User: Which surface of MoaE, the molybdopterin synthase catalytic subunit from Alteromonadales, does this 63-residue minibinder cover?

Target: MKNPTTLISIQEHDFDIACEYSKIRKYTQSDGAIVTFTGLVRELTKRGNLRYMELEHYPGMTEKSLMKICKKAREIWPIGIINIIHRTGRLTPDEQIVFVGVSSQHRKAAFASTEYIMDFLKTNAPFWKKEVTLEGEFWVESKSSDKQKADEWLSSD

Starting binder: DPEGFEFKKENLQGHTKEDFIEFAKIFLKLLEANADNPEARERTLKHFIQFLEVAKKVLEEQQ

Modelled complex:
């Protein structure tokens, strides 16, 4: 392979974090740091308790958008492996929705690039969601606070 | 009709003119694939129009 490894999957089925972490370990050779983030579906929303959400996207377009984000991150930091899984379709509370794992020779670069990728995924990637609660169905726009919230936690929210 | 979803500048930011051409091809392919599903075809067309409007703004700002 002539390019640094970037793995991107948009999928309906769940994923195994240990397996996805192992993929990073398999491809990295001498990186000293791996940072992972896992996003979960929250039960409590502004519109009441969530029964489920439905995530939609345009296949092909989403993958290209995520690849662009990763290429920009690689221009800023020395990154080894990037592994991104994003679920789509119907998701219920407490299910895993997104995994981002990044390796680098340096701890600071691994943290910063993971944060960068998540921030721009939430704002730039063309996902949209419908939240279904006891009060009804609501299409949700992205929020300016999504970036700030992702920055407060490592590997889970 | 999803009133809460619209293409926005953030969805297209950082993309080139060549990327926008590829996105347009994806929309056209989906319109063909959805020929027998009027609801999906109408939704795809609505999003395609929104995409073109936003893409025009993004490209103008890049120039």
């Amino acid at each position: 392979m002539k390019n640094p490894t970037t793995l991107i999957s948009i999928q309906e089925h769940d994923f195994d974090i240990a397996c996805e972490y192992s993929k990073i370990r398999k491809y990295t050779q001498s990186d000293g740091a791996i940072v992972t983030f896992t996003g979960l579906v929250r039960e409590l929303t502004k519109r009441g308790n969530l029964r489920y959400m439905e995530l939609e996207h345009y296949p092909g377009m989403t993958e290209k958008s995520l690849m662009k984000i990763c290429k920009k991150a690689r221009e800023i930091w020395p990154i080894g492996i990037i592994n991104i899984i994003h679920r789509t379709g119907r998701l219920t509370p407490d299910e895993q929705i997104v995994f981002v794992g990044v390796s680098s020779q340096h701890r600071k670069a691994a943290f910063a690039s993971t944060e960068y990728i998540m921030d721009f995924l939430k704002t730039n990637a063309p996902f949209w969601k419908k939240e279904v609660t006891l009060e009804g169905e609501f299409w949700v726009e992205s929020k300016s606070s999504d970036k700030q919230k992702a920055d407060e936690w490592l590997s889970s929210d | 009709d999803p009133e809460g979803f619209e293409f926005k500048k953030e969805n297209l930011q950082g993309h080139t003119k060549e990327d926008f051409i590829e996105f347009a091809k994806i929309f056209l392919k989906l319109l063909e694939a959805n020929a027998d599903n009027p609801e999906a075809r109408e939704r795809t067309l609505k999003h395609f129009i929104q995409f073109l409007e936003v893409a025009k703004k993004v490209l103008e700002e890049q120039q």

Model: It covers the target's loop around Tyr58, the adjoining helix bearing Met61, Lys64, Ser65 and Lys68, and a strand at Trp128. The binder meets them with an N-terminal loop and two helices. All structures and outcomes here come from computer predictions, with no experiment behind them.

User: What does F7A do? The binder's loop residue Phe7 rests against the target's Tyr58 and Met61.

Model: The modelled interface deteriorates sharply, and the binder can no longer be placed reliably. Alanine probably leaves a gap where the ring covered these side chains.

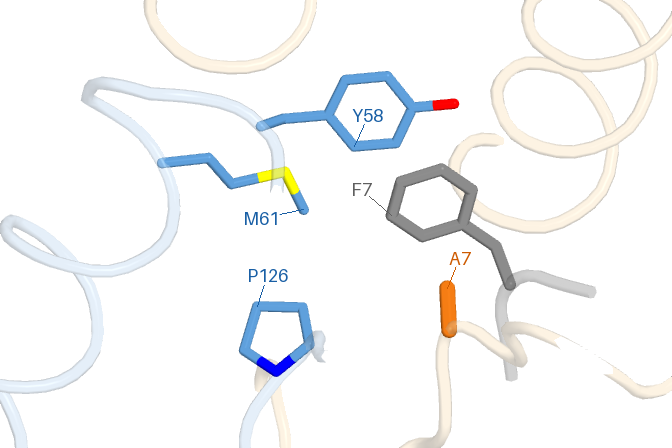
F7A near the target's Tyr58, Met61 and Pro126, with the old side chain gray, the new one orange and target residues blue. Here and below, any dashes link polar atoms that lie close in one sampled model; the text follows the consensus of the predictions, so the two can differ.

User: And E22F? Glu22, in the binder's first helix, lies against the target's Lys64.

Model: This variant is expected to be a much weaker binder, with no dependable placement. Losing a negative charge beside lysine may be the cost, or the ring may fit poorly.

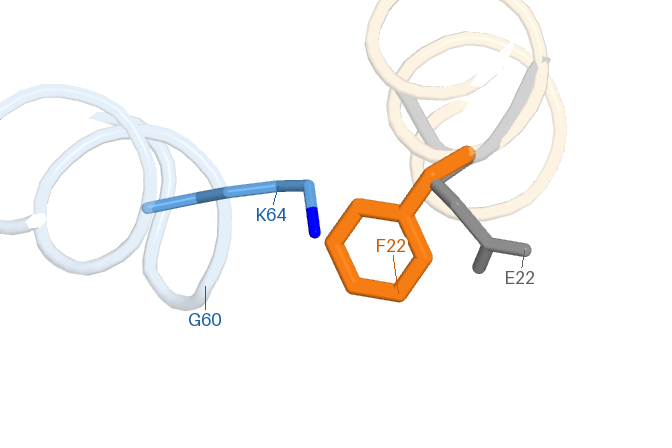
E22F laid onto the earlier pose, with the target's Gly60 and Lys64.

User: F27Y adds a hydroxyl to a first-helix ring that touches the target's Tyr58 and Met61. Is there room?

Model: The modelled interface deteriorates, and the binding arrangement becomes uncertain. The hydroxyl may crowd this hydrophobic contact or lack a hydrogen-bond partner.

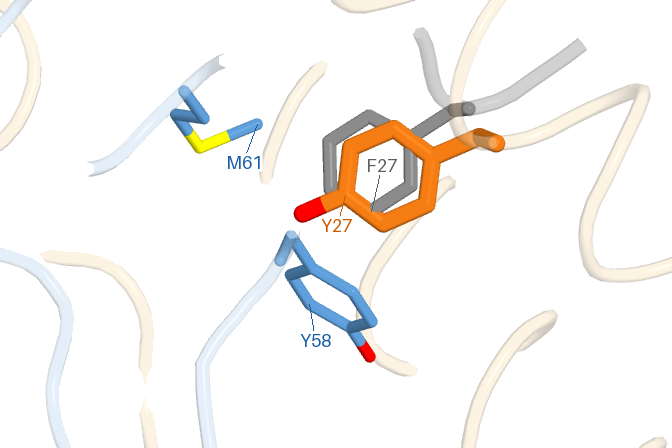
F27Y beside the target's Tyr58 and Met61.

User: What about F7N, F23Q and I26K together? Besides Phe7, that changes first-helix Phe23, against the target's Met61 and Lys64, and Ile26, against its Gly60 and Met61.

Model: A far weaker binder is expected, and no trustworthy pose emerges. Polar groups probably suit the surroundings of Met61 poorly, though the mutations cannot be judged separately.

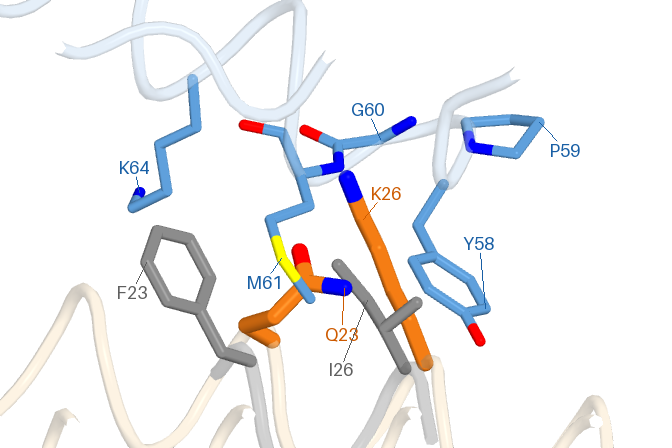
F23Q and I26K laid onto the earlier pose, with the target's Tyr58, Gly60, Met61 and Lys64.

User: How does H15F fare? The binder's loop residue His15 touches the target's Ser65 and Lys68.

Model: The modelled interface improves, making this the best design so far. Phe15 lies against Lys68 and the pose shifts: the binder's Phe5 gains the target's Thr123, Asn124 and Ala125, while Phe7 leaves Tyr58. The nonpolar ring may suit lysine's hydrocarbon stem, though the gain could also come from the shift.

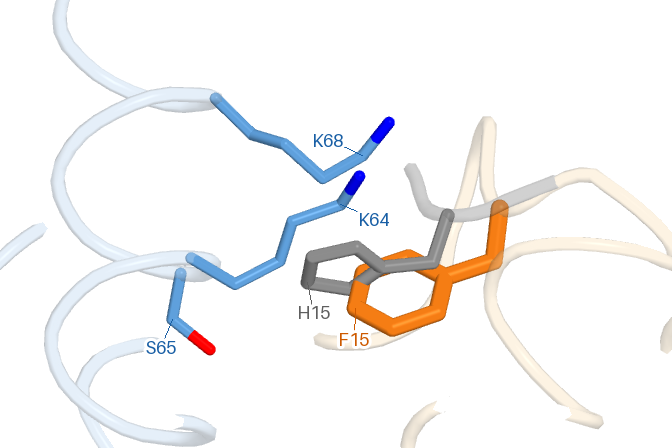
H15F with the target's Lys64, Ser65 and Lys68.

User: Building on that, what about F7L, E10A and F15V in the loop? Phe7 now touches the target's Met61 and Trp128, Glu10 grazes its Asn124, and Phe15 meets its Lys68.

Model: The modelled interface deteriorates badly, leaving the binder's position unresolved. Smaller hydrophobic groups may not fill the space of the rings, but no mutation is isolated.

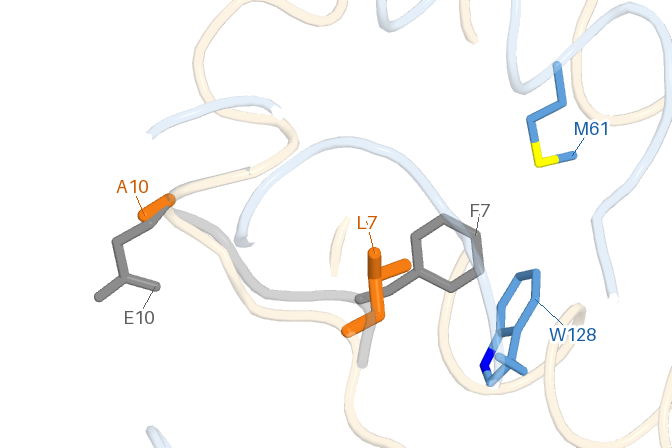
F7L and E10A laid onto the earlier pose, with the target's Met61 and Trp128.

User: And K8Y, F23I and T44V? The binder's loop residue Lys8 hydrogen-bonds to the target's Ser142 and Ser144, Phe23 covers Met61 and Lys64, and second-helix Thr44 touches Tyr58.

Model: This combination is expected to be a much weaker binder, without a reliable pose. Losing lysine's hydrogen bonds, the phenyl ring or threonine's hydroxyl could each contribute.

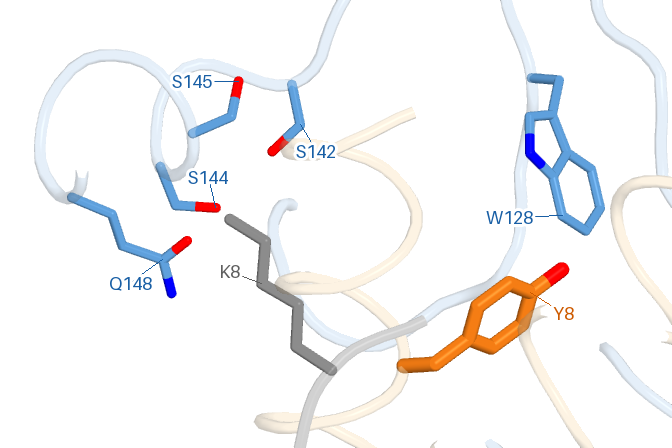
K8Y laid onto the earlier pose, with the target's Trp128, Ser142 and Ser144.

User: What happens with N11D? The binder's loop residue Asn11 hydrogen-bonds to the backbone of the target's Thr123 and touches Asn124.

Model: The modelled interface deteriorates severely, and the placement becomes doubtful. Asparagine's amide can donate a hydrogen bond to a backbone carbonyl and aspartate cannot, which may explain it.

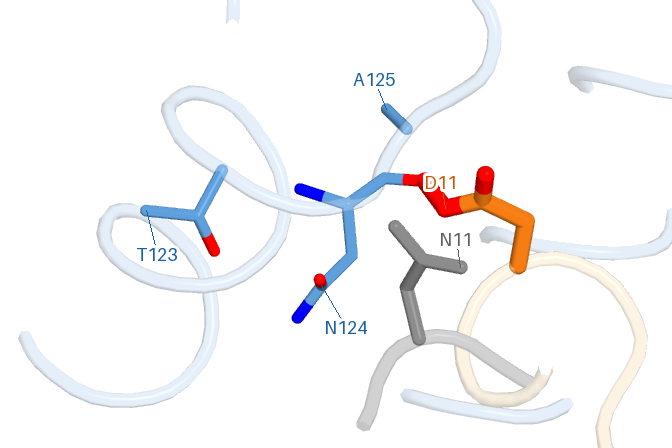
N11D with the target's Thr123, Asn124 and Ala125.

User: E22D shortens the binder's Glu22, which now forms a salt bridge with the target's Lys64. Does that matter?

Model: The modelled interface is essentially unchanged, so Glu22 stays. Aspartate keeps the salt bridge and lies against Lys64. Taken with E22F, this suggests that charge matters more than length here.

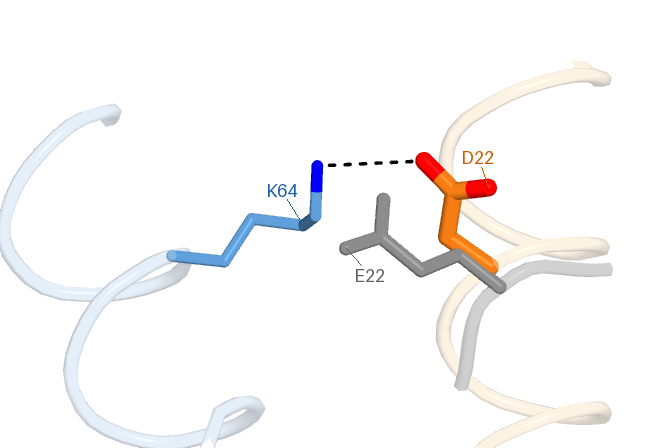
E22D beside the target's Lys64.

User: D19E lengthens the binder's first-helix Asp19, which has salt bridges to the target's Lys64 and Lys68. What follows?

Model: It is expected to be a stronger binder and becomes the best design so far. Glu19 keeps only the bridge to Lys68, while the binder's Phe15 gains Lys64 and Ser65. The longer side chain may let that ring settle more fully against the helix.

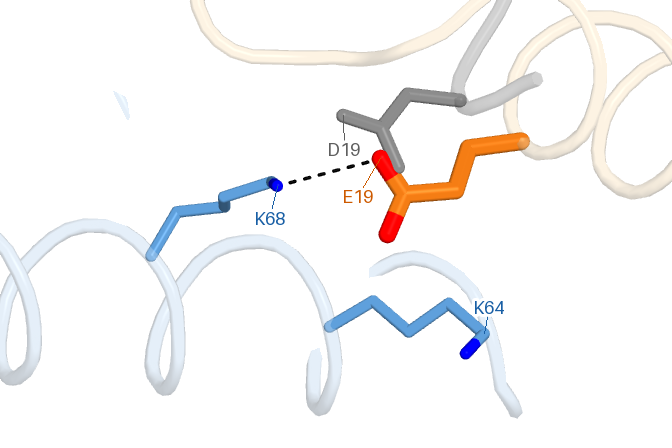
D19E with the target's Lys64 and Lys68.

User: What about E3G, N11Y and R43W? The binder's loop residue Glu3 pairs with the target's Lys143, and Asn11 meets Thr123 and Asn124. Second-helix Arg43 forms a salt bridge with the target's Glu56 and touches Trp139.

Model: The modelled interface deteriorates greatly, and the pose shifts. Gly3 makes a backbone hydrogen bond with the target's Glu141, Tyr11 hydrogen-bonds to Ser65 and touches Phe120 and Asn124 through Pro126, and Trp43 meets Trp139. The original salt bridges vanish, as do backbone hydrogen bonds from the binder's Pro2 and Phe5 to the target's Lys129 and Trp128. Those losses plausibly outweigh the new contacts.

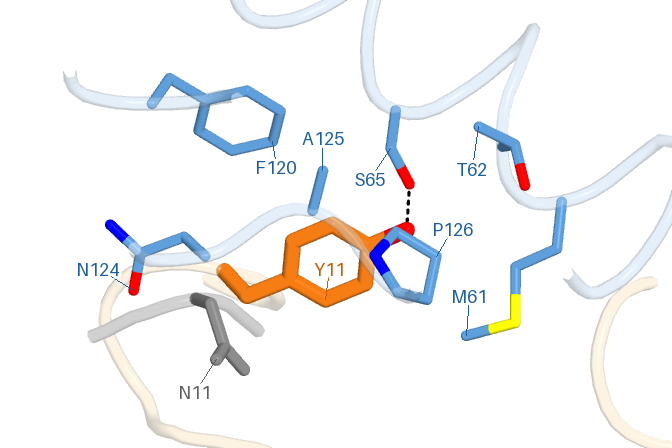
N11Y with the target's Ser65, Phe120, Asn124, Ala125 and Pro126.

User: And E3Y, F20L and L30S? Glu3 pairs with the target's Lys143. In the binder's first helix, Phe20 has no persistent target contact and Leu30 touches Tyr58.

Model: A much stronger binder is expected, and this becomes the best design so far. Tyr3 nestles among the target's Leu55, His86, Ile97, Phe127 and Lys129, hydrogen-bonding to His86 and pairing backbones with Lys129. Leu20 stays off the target, and Ser30 still touches Tyr58. The binder's Phe5 gains a backbone bond to Phe127, and its Ile26 and Thr44 gain contact and a hydrogen bond, respectively, with Tyr58. Strand-like pairing may help, but no single mutation can take the credit.

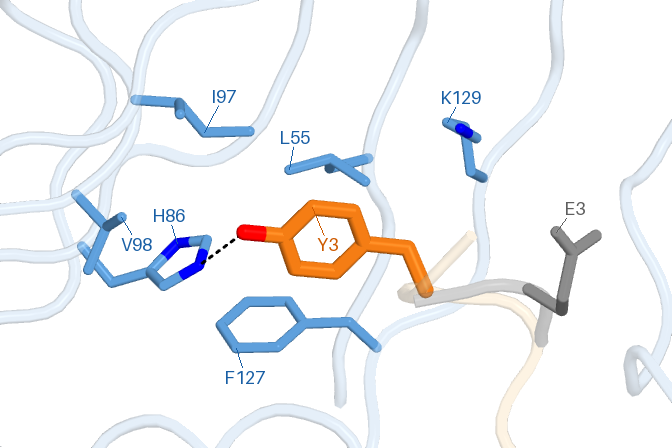
E3Y with the old binder laid onto the new pose, near the target's Leu55, His86, Ile97, Phe127 and Lys129.

User: Y3F removes the hydroxyl that bonds to the target's His86. What does that do?

Model: The modelled interface holds about steady, and Tyr3 is retained. Phe3 keeps the same neighbours and backbone pairing, so the His86 hydrogen bond appears dispensable, as does the lost salt bridge from the binder's Asp1 to Lys129.

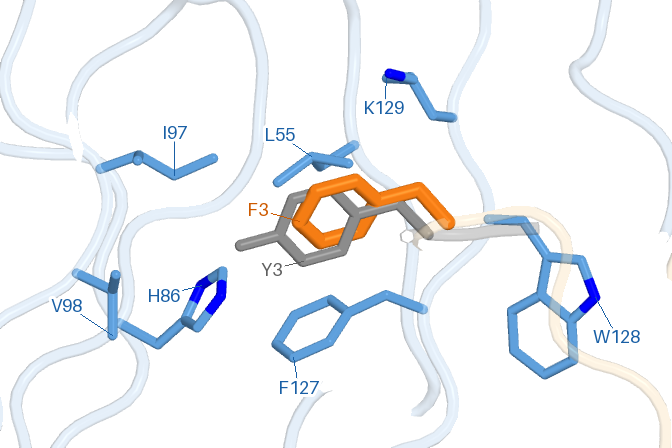
Y3F with the target's Leu55, His86, Ile97, Phe127 and Lys129.

User: And Y3T, which takes the whole ring out of that pocket?

Model: Predicted binding is again about the same, and Tyr3 stays. Thr3 only brushes the target's Phe127 and Val140, and the contacts don't explain why that costs so little. The earlier gain may owe more to removing Glu3, or to F20L and L30S, than to the ring.

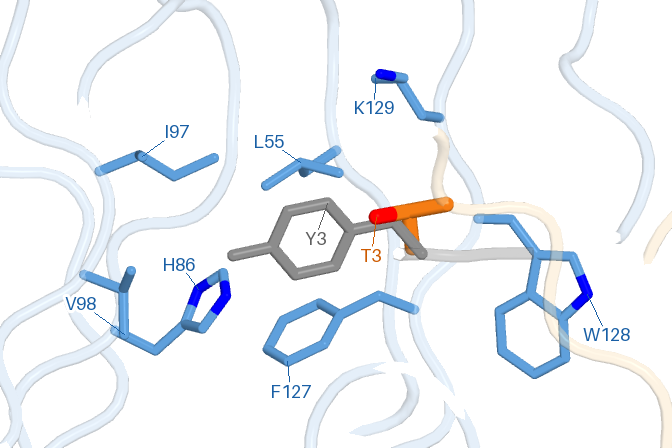
Y3T with the target's Leu55, His86, Ile97, Phe127 and Lys129.

User: What about F15Y, F23S and R43I? Phe15 touches the target's Lys64, Ser65 and Lys68, Phe23 its Met61 and Lys64, and Arg43 its Glu56 and Trp139.

Model: The modelled interface deteriorates steeply. Tyr15 keeps only Lys64, Ser23 scarcely reaches Met61, and Ile43 touches Trp128 and Trp139 without the salt bridge. The binder's Phe5 and Phe7 lose the target's Trp128, and new hydrogen bonds from the loop to Lys68 and Asn124 apparently fail to compensate.

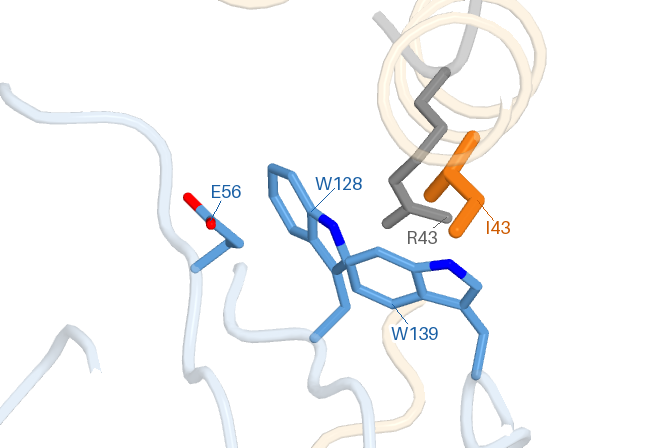
R43I within the combined variant, with the target's Glu56, Trp128 and Trp139.

User: What does R43I do alone, replacing the arginine that pairs with the target's Glu56 and rests on Trp139?

Model: It too is expected to be a far weaker binder. Ile43 again touches Trp128 and Trp139, while the binder's Phe5 loses its hold on Phe127 and Trp128. Losing the salt bridge, or crowding Trp128, may dislodge the loop. This mutation could account for the previous result, leaving the effects of F15Y and F23S unclear.

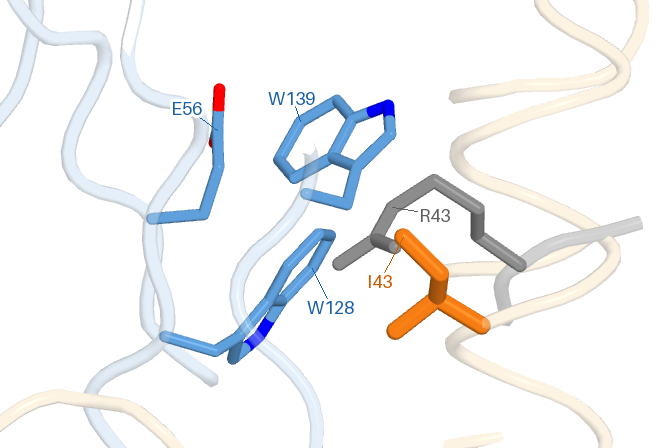
R43I alone, with the target's Glu56, Trp128 and Trp139.

User: F15D puts an acid where the binder's ring meets the target's Lys64, Ser65 and Lys68. How does it compare?

Model: The modelled interface deteriorates. Asp15 makes no lasting target contact despite the nearby lysines, and the binder's Phe7 loses Trp128. Covering the lysine stems seems more useful here than offering an opposite charge.

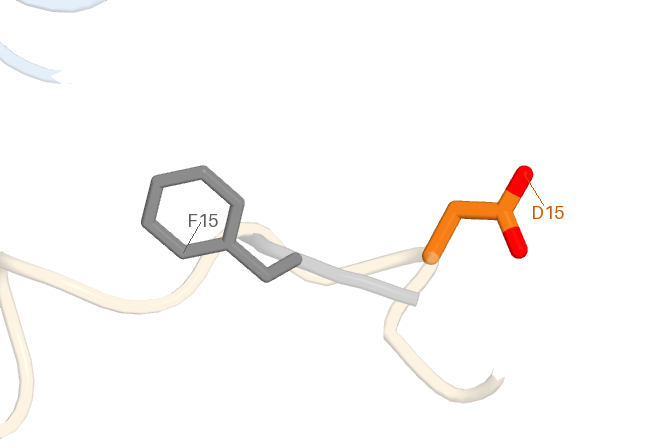
F15D with the old binder laid onto the new pose and no target residue close enough to draw.

User: And D1Y, F15Q and H47Y? The binder's Asp1 pairs with the target's Lys129 but sits near the like-charged Glu131. Phe15 covers Lys64, Ser65 and Lys68, and second-helix His47 touches and hydrogen-bonds to the target's Tyr58 and Trp128.

Model: A weaker binder is expected. Tyr1 only skims the surface around Lys129, Gln15 keeps just Lys68, and Tyr47 touches both rings without the hydrogen bonds. The binder's Ile26 also loses Tyr58. Any of these changes could contribute.

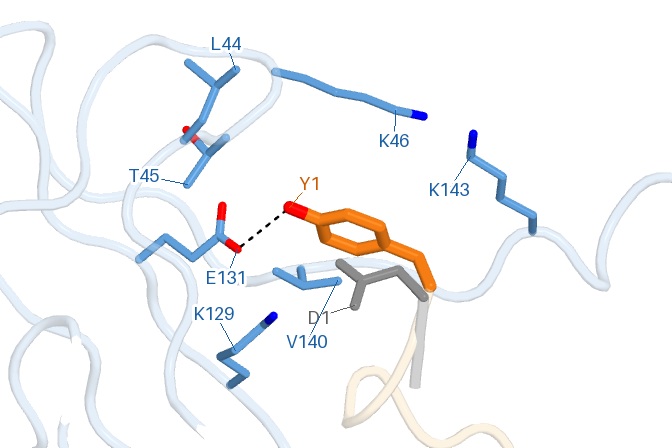
D1Y with the target's Thr45, Lys46, Lys129, Glu131 and Val140.

User: Which design comes out best overall?

Model: The one carrying E3Y, H15F, D19E, F20L and L30S. Its interface is confidently modelled, and it is expected to be a much stronger binder than the start.

Final binder: DPYGFEFKKENLQGFTKEELIEFAKIFLKSLEANADNPEARERTLKHFIQFLEVAKKVLEEQQ

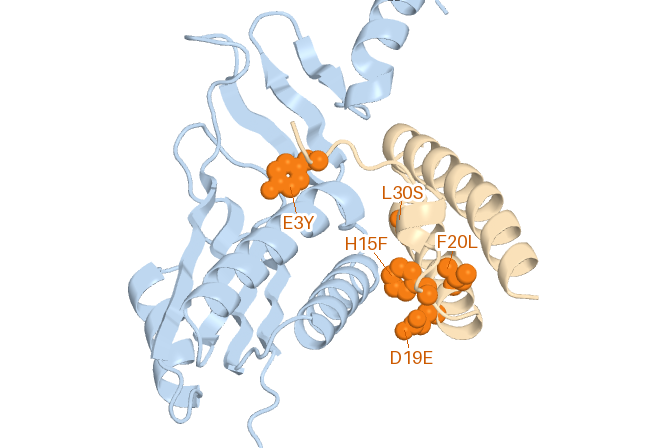
The final complex, with the target pale blue, the binder pale orange and side chains that differ from the start as orange spheres.

User: What does this target want from a binder?

Model: The predictions favor hydrophobic cover around the target's Tyr58, Met61 and Trp128, supplied by the binder's Phe5, Phe7, Phe23, Ile26 and Phe27, with the clearest evidence for phenylalanine at 7 and 27. Against the target's Lys64 and Lys68, they favor phenylalanine at binder position 15, glutamate at 19 and either acid at 22. The binder's Asn11 suits the surface by Thr123 and Asn124, and its Arg43 suits Glu56 and Trp139. Hydrogen bonds from His47 and the Phe5 backbone may help too, while position 3 accepts tyrosine, phenylalanine or threonine.

The predictions argue against alanine at binder position 7, an added hydroxyl at 27, aspartate at 11 or 15, and trading the charge at 22 or 43 for a hydrophobic side chain.